The binder covered a mostly helical surface of its target, the condensin complex subunit 1 C-terminal domain-containing protein of Araneus ventricosus. Leucines, phenylalanines, a methionine and a tryptophan formed a hydrophobic patch there, bordered by charged and polar side chains. The 63-residue minibinder met this surface mainly with its second and third helices.

Target sequence: MTITLFVLASRDTNIIVRKQIIQSLTNILETYPDNPKAQECWLKCVFPLVQDPENTVQAKVLGVVEEKFLQNMLSDRNEEREALFLLLEKLAHGEYLPYQRYLRKAFKCWQNEKKLK

Starting binder sequence: MERELTEREREIEARIEALYEEAMGHRIDPRAREAFLRMYFLAGGSIALMKELLRRVVARAFR

Computed backbone of the complex, before any changes:
């Protein structure tokens, strides 16, 4: 299955399809954390769904973003830590510069979550 | 001008170290410190957001 088919699934009108692709591509990235293609698929298909209009899809994306960007910072596995740096490098330069807004959206959502006292 | 940017980065690293040590009770690993620094700038350079990120990481580490 090509990246194009993954992009189409991530934008499917059916909420179940969007949730399934989020989980599938995240599982692939967990299996191959430093693989450039797995990272590309995840960034193009999953990351933008942090802004998904359906709250349950958005919540699912926020969970996997927390895993990939926050939890991996302290991972005992060197592969997971280095994969995080590769993702951060992609967001800092080039094609994925506009994707920084998705990370900032995630931060704002997490900050609002804790606004209750 | 280059020195000013480097000094700002050092200031933020020091704040990350202080916040992490306060929360965790031990020194931050240099690789983790670098990741927090990169996320700080990607998040728009807000100490308030950095504190929230650290709190979430700490909460997950201790459950």
């Amino acid at each position: 299955m090509t990246i194009t088919l993954f992009v189409l699934a991530s934008r499917d009108t059916n909420i179940i399809v969007r949730k399934q692709i989020i989980q599938s591509l995240t599982n692939i990235l967990e299996t191959y954390p430093d693989n450039p293609k797995a990272q590309e698929c995840w960034l193009k298909c999953v990351f933008p769904l942090v802004q998904d209009p359906e709250n349950t899809v958005q919540a699912k994306v926020l969970g996997v973003v927390e895993e990939k960007f926050l939890q991996n910072m302290l991972s005992d596995r060197n592969e997971e830590r280095e994969a995080l740096f590769l993702l951060l490098e992609k967001l800092a330069h080039g094609e994925y510069l506009p994707y920084q807004r998705y990370l900032r959206k995630a931060f704002k959502c997490w900050q609002n979550e804790k606004k209750l006292k | 001008m280059e020195r000013e940017l480097t000094e700002r980065e050092r200031e933020i690293e020091a704040r990350i170290e202080a916040l992490y040590e306060e929360a965790m009770g031990h020194r931050i690993d240099p690789r983790a410190r670098e990741a927090f620094l990169r996320m700080y700038f990607l998040a728009g350079g807000s100490i308030a957001l950095m504190k929230e990120l650290l709190r979430r990481v700490v909460a997950r580490a201790f459950r």

All structures and effects described here were computed by comparing predicted interfaces, and none was measured.

The first variant, L53Y/V57W, enlarged two residues on the binder's third helix. Leu53 had packed against target Leu70, Phe107 and Trp110, and Val57 against target Leu70 and Leu74. Our model suggested that the pair hindered recognition of the target, though it could not place this variant reliably. The two aromatic rings may have been too bulky together, and the starting design remained the running best.

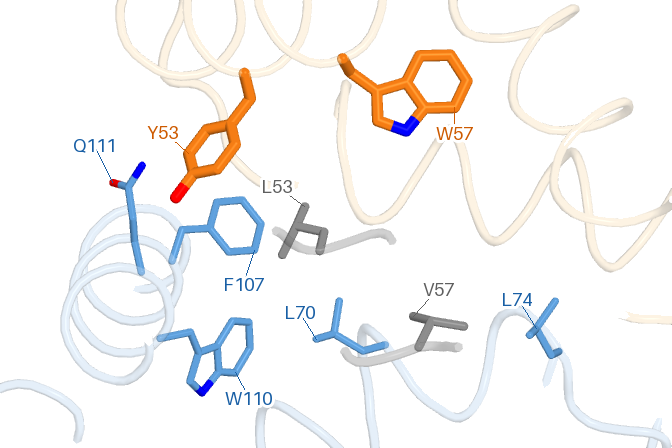
L53Y/V57W is overlaid on the earlier pose near target Leu70, Leu74, Phe107 and Trp110, with old side chains gray, new ones orange and target residues blue. The close-ups each come from a single predicted structure, whose polar contacts are dashed; only those that persist from model to model count as bonds in the text.

In M39I/R60L, the outgoing Met39 had touched target Phe69, Leu70, Met73, Leu88 and Phe107, while Arg60 had formed a salt bridge with target Glu66 and lain against Gln71. This binder was predicted to be a far stronger hit and became the running best. Ile39 kept target Phe69, Leu88 and Phe107, and Leu60 traded the salt bridge for packing against target Glu66, Leu70 and Gln71. Extending the hydrophobic contact may have been worth more than an exposed ion pair, although neither mutation was tested alone.

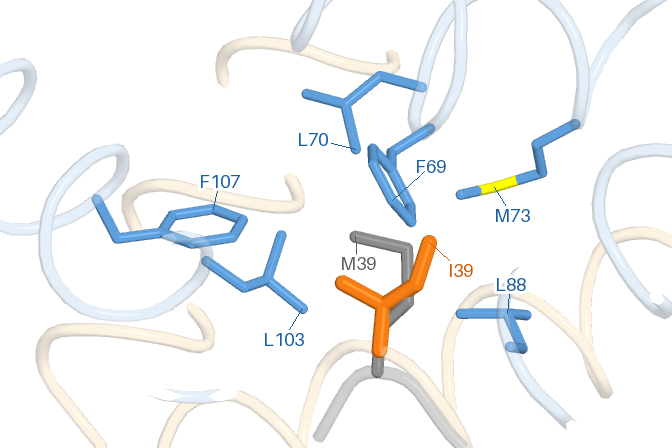
M39I is shown among target Phe69, Leu70, Met73, Leu88 and Phe107.

L42W/E52T replaced Leu42, which sat against target Leu88, Leu91, Ala92 and Gln100, and Glu52, which lay along target Trp110 and Gln111. The variant was predicted to bind much less strongly. Trp42 added contact with target Leu103 and a backbone hydrogen bond to Arg104, but Thr52 exchanged target Trp110 for Phe107, and binder Arg38, Ile39 and Val57 each lost some packing. The large ring or the shorter threonine may have unsettled the wider fit.

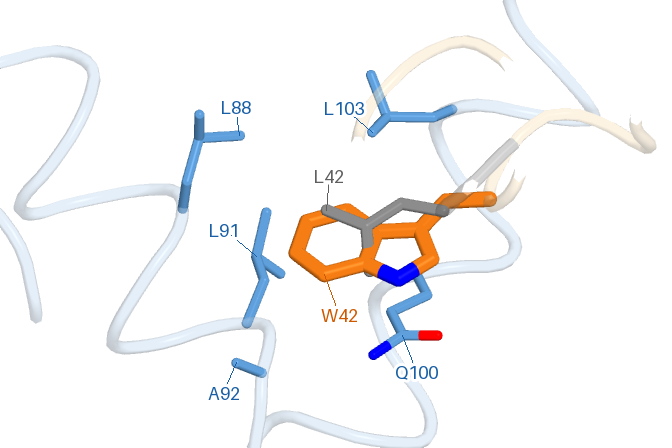
L42W is shown beside target Leu88, Leu91, Ala92, Gln100 and Leu103.

I39N/L49M altered Ile39, lodged among target Phe69, Leu88 and Phe107, and Leu49, which also touched Phe107. Our model suggested that these mutations severely hindered recognition, and it found no dependable binding arrangement. Burying a polar amide among hydrocarbons is costly, which made Asn39 the likelier cause, though Met49 could not be excluded.

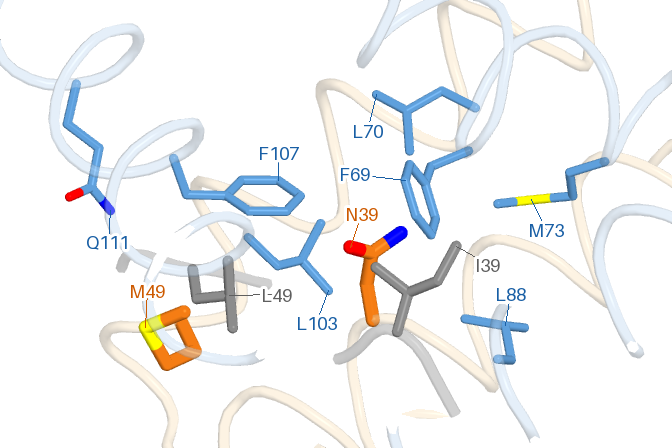
I39N/L49M is overlaid on the earlier pose near target Phe69, Leu88 and Phe107.

R56V removed a binder arginine that formed salt bridges with target Glu66 and Glu113 and rested on Leu70 and Trp110. The prediction was a far weaker hit than the running best, with an uncertain position on the target. Arginine offers a long aliphatic stem and a charged tip, and this site apparently used both. Valine has neither the reach nor the charge.

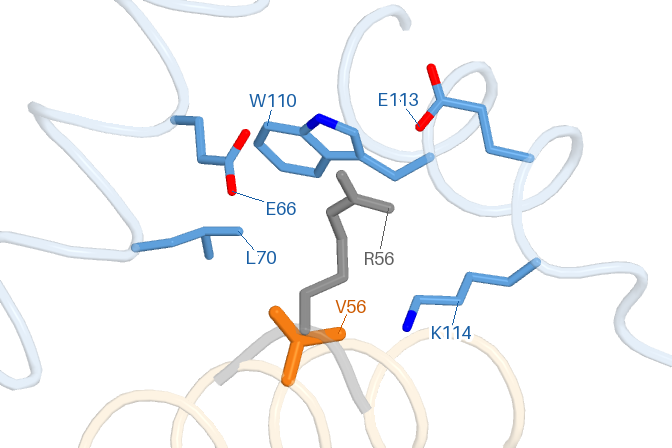
R56V is shown with target Glu66, Leu70, Trp110 and Glu113.

E52K reversed the charge of binder Glu52, which packed on target Trp110 and Gln111. In the model, this variant bound much less strongly. Lys52 stayed on target Gln111 and hydrogen-bonded to its backbone, but left Trp110. That loss, together with a new positive charge in the neighborhood of target Lys114, may have outweighed the hydrogen bond.

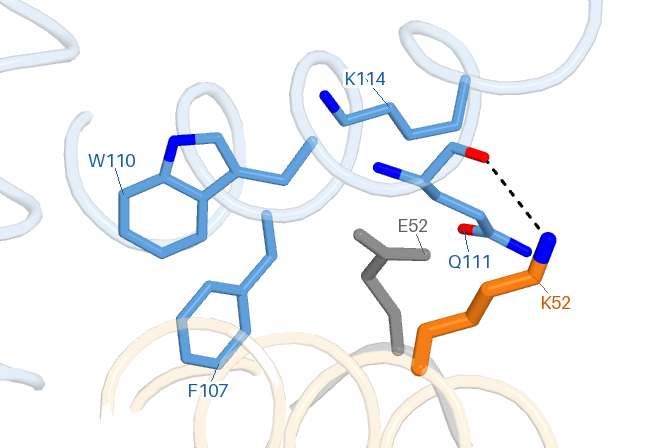
E52K is shown near target Phe107, Trp110, Gln111 and Lys114.

I39M/L49I restored methionine in place of Ile39, a neighbor of target Phe69, Leu88 and Phe107, and swapped Leu49, on target Phe107, for its isomer. Our model suggested that recognition was essentially unaffected, so the running best stayed. Met39 touched target Phe69, Leu70 and Met73, and Ile49 kept Phe107. Both sites seemed to accept another hydrophobic side chain of similar size, unless opposing effects had cancelled.

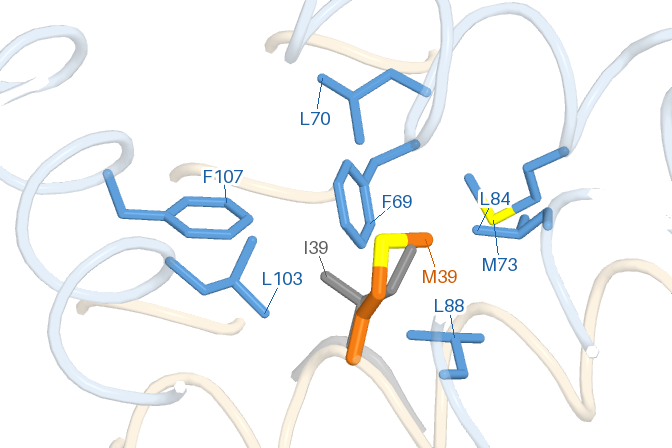
I39M is shown among target Phe69, Leu70, Met73, Leu88 and Phe107.

A35V/A48G changed two binder alanines: Ala35 lay against target Met73 and Phe85, and Ala48 only grazed target Gln111. The binder was computed to be a far weaker hit. Val35 additionally reached target Leu84 and Gly48 made a backbone hydrogen bond to Gln111, so the contacts alone did not explain the drop. Valine may have crowded a tight spot, and both new residues favor helices less than alanine does.

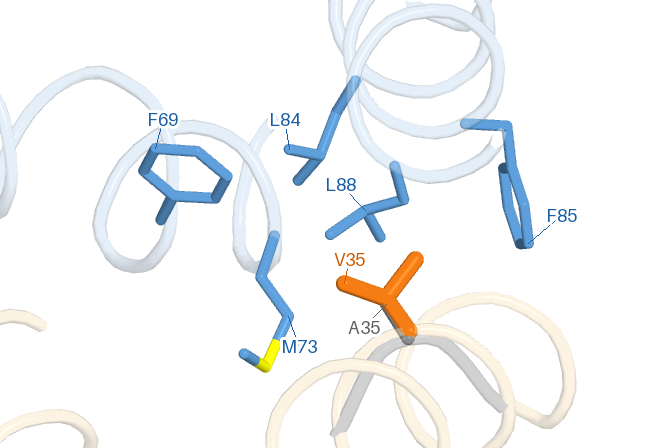
A35V is shown beside target Met73, Leu84 and Phe85.

R31S shortened binder Arg31, which paired with target Glu82 and leaned on Phe85. The variant was predicted to bind about as strongly as the running best and was not carried forward. Ser31 merely brushed target Arg81 and Phe85. Unlike the interactions of binder Arg56, this salt bridge appeared dispensable, perhaps because water competes well for charges at the edge of an interface.

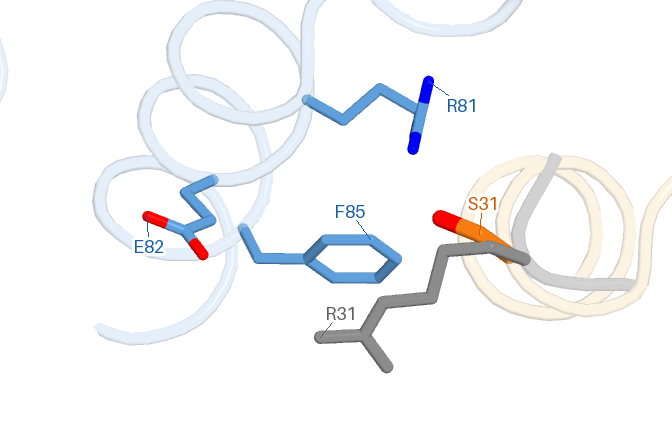
R31S is shown near target Arg81, Glu82 and Phe85.

A61I enlarged binder Ala61, which had only glancing contact with target Leu74. Our model suggested that the mutation greatly hindered recognition. Ile61 did pack against Leu74, so the visible contacts gave no reason for the result. A branched side chain near the end of the helix may have been hard to accommodate.

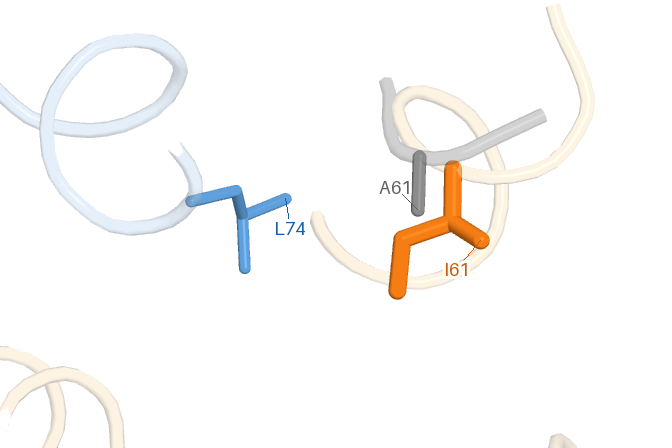
A61I is shown next to target Leu74.

E2R/L37A changed Glu2, in a loop at the binder's N-terminus, and Leu37, in its second helix. Neither had lasting contact with the target. This binder was a stronger predicted hit and became the running best. Arg2 and Ala37 also stayed off the target, so any benefit was presumably indirect, through the binder's fold or overall charge, and could not be assigned to either mutation.

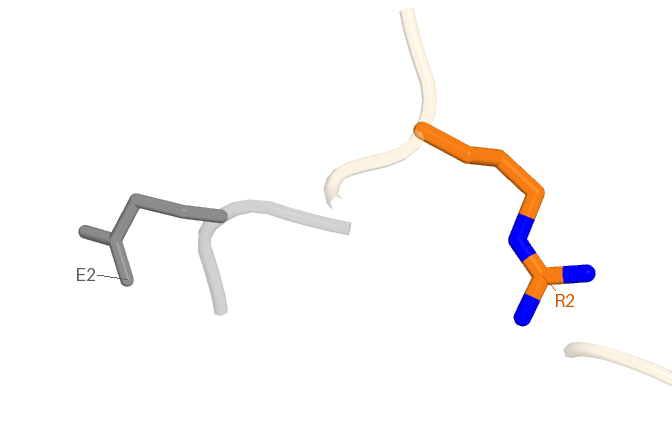
E2R is shown with the old binder overlaid on the new pose and no target residue near enough to draw.

E34D trimmed one methylene from binder Glu34, which packed against target Phe85. The variant was expected to bind much less strongly. Asp34 still touched Phe85, while binder Arg31 now lay close to the like charge of target Arg81. That repulsion and aspartate's poorer fit to a helix may have made this seemingly conservative change costly.

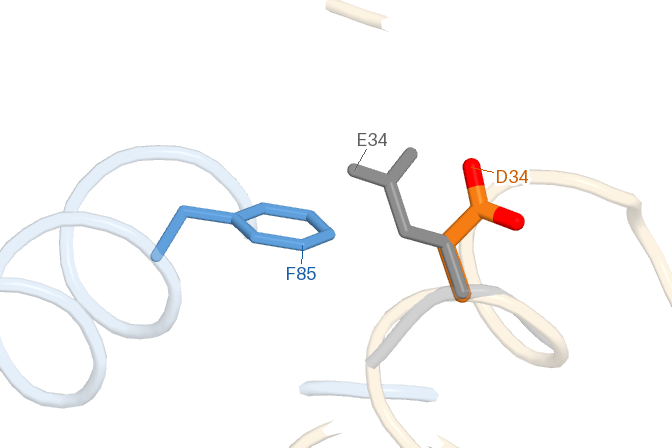
E34D is shown against target Phe85.

R31E/L54V reversed the charge of Arg31, the partner of target Glu82 and Phe85, and shortened Leu54, which made no regular target contact. Our model suggested that the pair hindered recognition. Glu31 formed a salt bridge with target Arg81 and kept Phe85, while Val54 remained off the interface. Since serine had been tolerated at position 31, the loss of arginine was an unlikely cause. Glu31 may have been repelled by target Glu82, or Val54 may have weakened the binder's own helix.

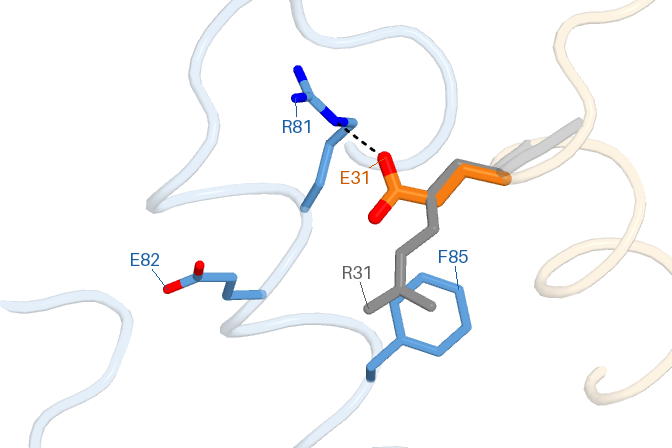
R31E is shown with target Arg81, Glu82 and Phe85.

R31H/A35G replaced the same arginine, on target Glu82 and Phe85, along with Ala35, which also rested on Phe85. The modelled binder was a weaker hit than the running best. Both new residues only skimmed the target, although binder Phe36 gained contact with target Leu70 and Leu74. Glycine removed a packing methyl group and tends to loosen helices, which made it a plausible but unproven cause.

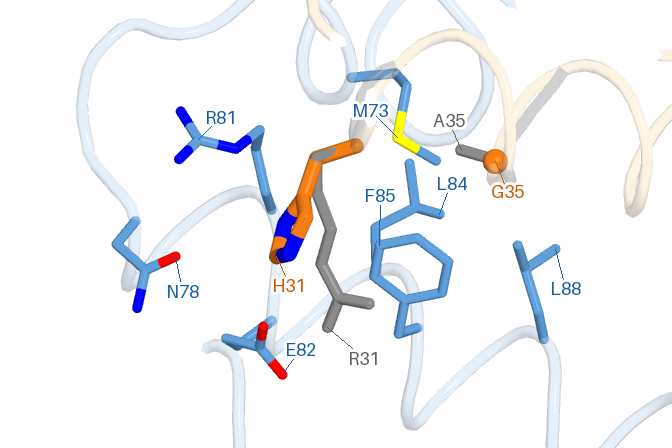
R31H/A35G is shown near target Met73, Arg81, Glu82, Phe85 and Leu88.

F36L/E52Q altered Phe36, which touched target Met73, and Glu52, on target Trp110 and Gln111. The variant was predicted to bind less strongly. Leu36 kept Met73. Gln52 held Gln111 and hydrogen-bonded to the backbone of target Phe107, but lost Trp110, as threonine and lysine had. All three substitutions also removed the negative charge, so glutamate may have suited this spot in both shape and charge, though Leu36 could have contributed here.

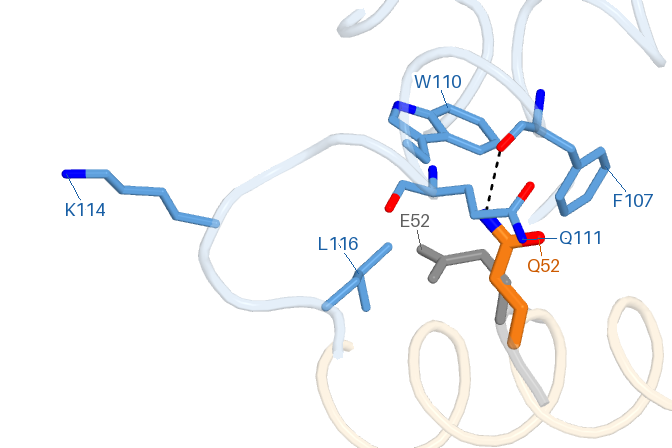
E52Q is shown near target Phe107, Trp110, Gln111 and Lys114.

A35Q/A61N put amides in place of Ala35, against target Phe85, and Ala61, at the fringe of target Leu74. Our model suggested that recognition suffered greatly, and it could not settle on a trustworthy complex. Larger polar groups probably fitted poorly beside these hydrophobic residues, in keeping with the earlier variants that enlarged either alanine.

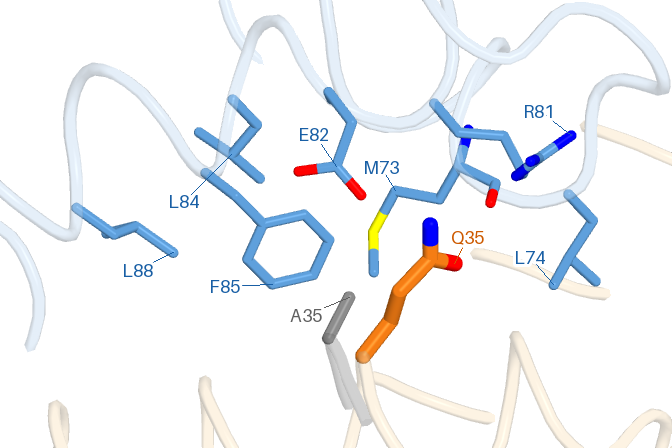
A35Q is shown with target Met73, Leu84, Phe85 and Leu88.

L49V shortened binder Leu49, which packed against target Phe107. This binder was predicted to be a stronger hit and became the running best. Val49 retained the same partner, so the contacts did not account for the gain. The more compact side chain may have let the third helix sit more comfortably against the ring.

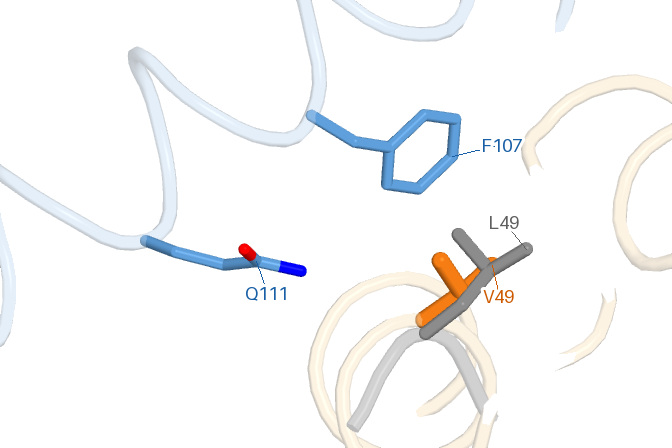
L49V is shown beside target Phe107 and Gln111.

The best design overall thus carried E2R/L37A/M39I/L49V/R60L. It had a confidently modelled interface and was predicted to bind far better than the starting design.

Final binder sequence: MRRELTEREREIEARIEALYEEAMGHRIDPRAREAFARIYFLAGGSIAVMKELLRRVVALAFR

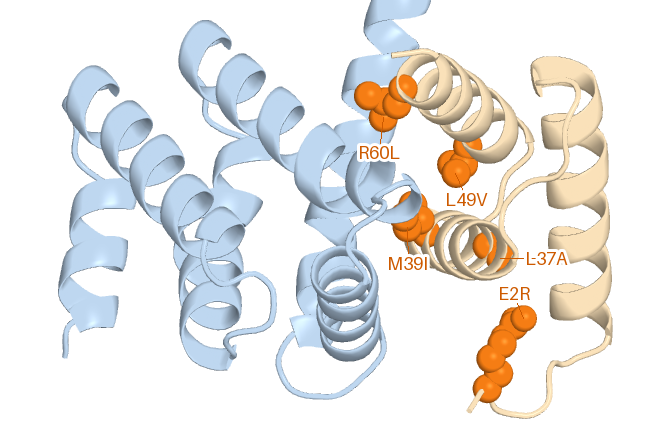
The final complex is shown with the target pale blue, the binder pale orange and the side chains that differ from the start as orange spheres.

For this target, the predictions favored a core of moderately sized hydrophobic side chains. That meant isoleucine or methionine at binder position 39, near target Phe69 and Leu70, and valine at 49, on target Phe107. Binder Leu42, Leu53, Val57 and Leu60 extended the cover from target Leu91 to Leu70 and Leu74. Around this core, the predictions favored binder Arg56 reaching target Glu66 and Glu113, Glu52 along target Trp110, and Glu34 on target Phe85. Binder Arg38, paired with target Glu89, was retained but never tested, whereas Arg31 could give way to serine.

The predictions also favored keeping alanine at binder positions 35 and 61. They disfavored variants with large aromatics at 42, 53 and 57, a polar residue at 39, or glycine within the helices, although these all came from paired mutations. An added contact or hydrogen bond was no guarantee of a better prediction, and fit across the whole surface appeared to matter more.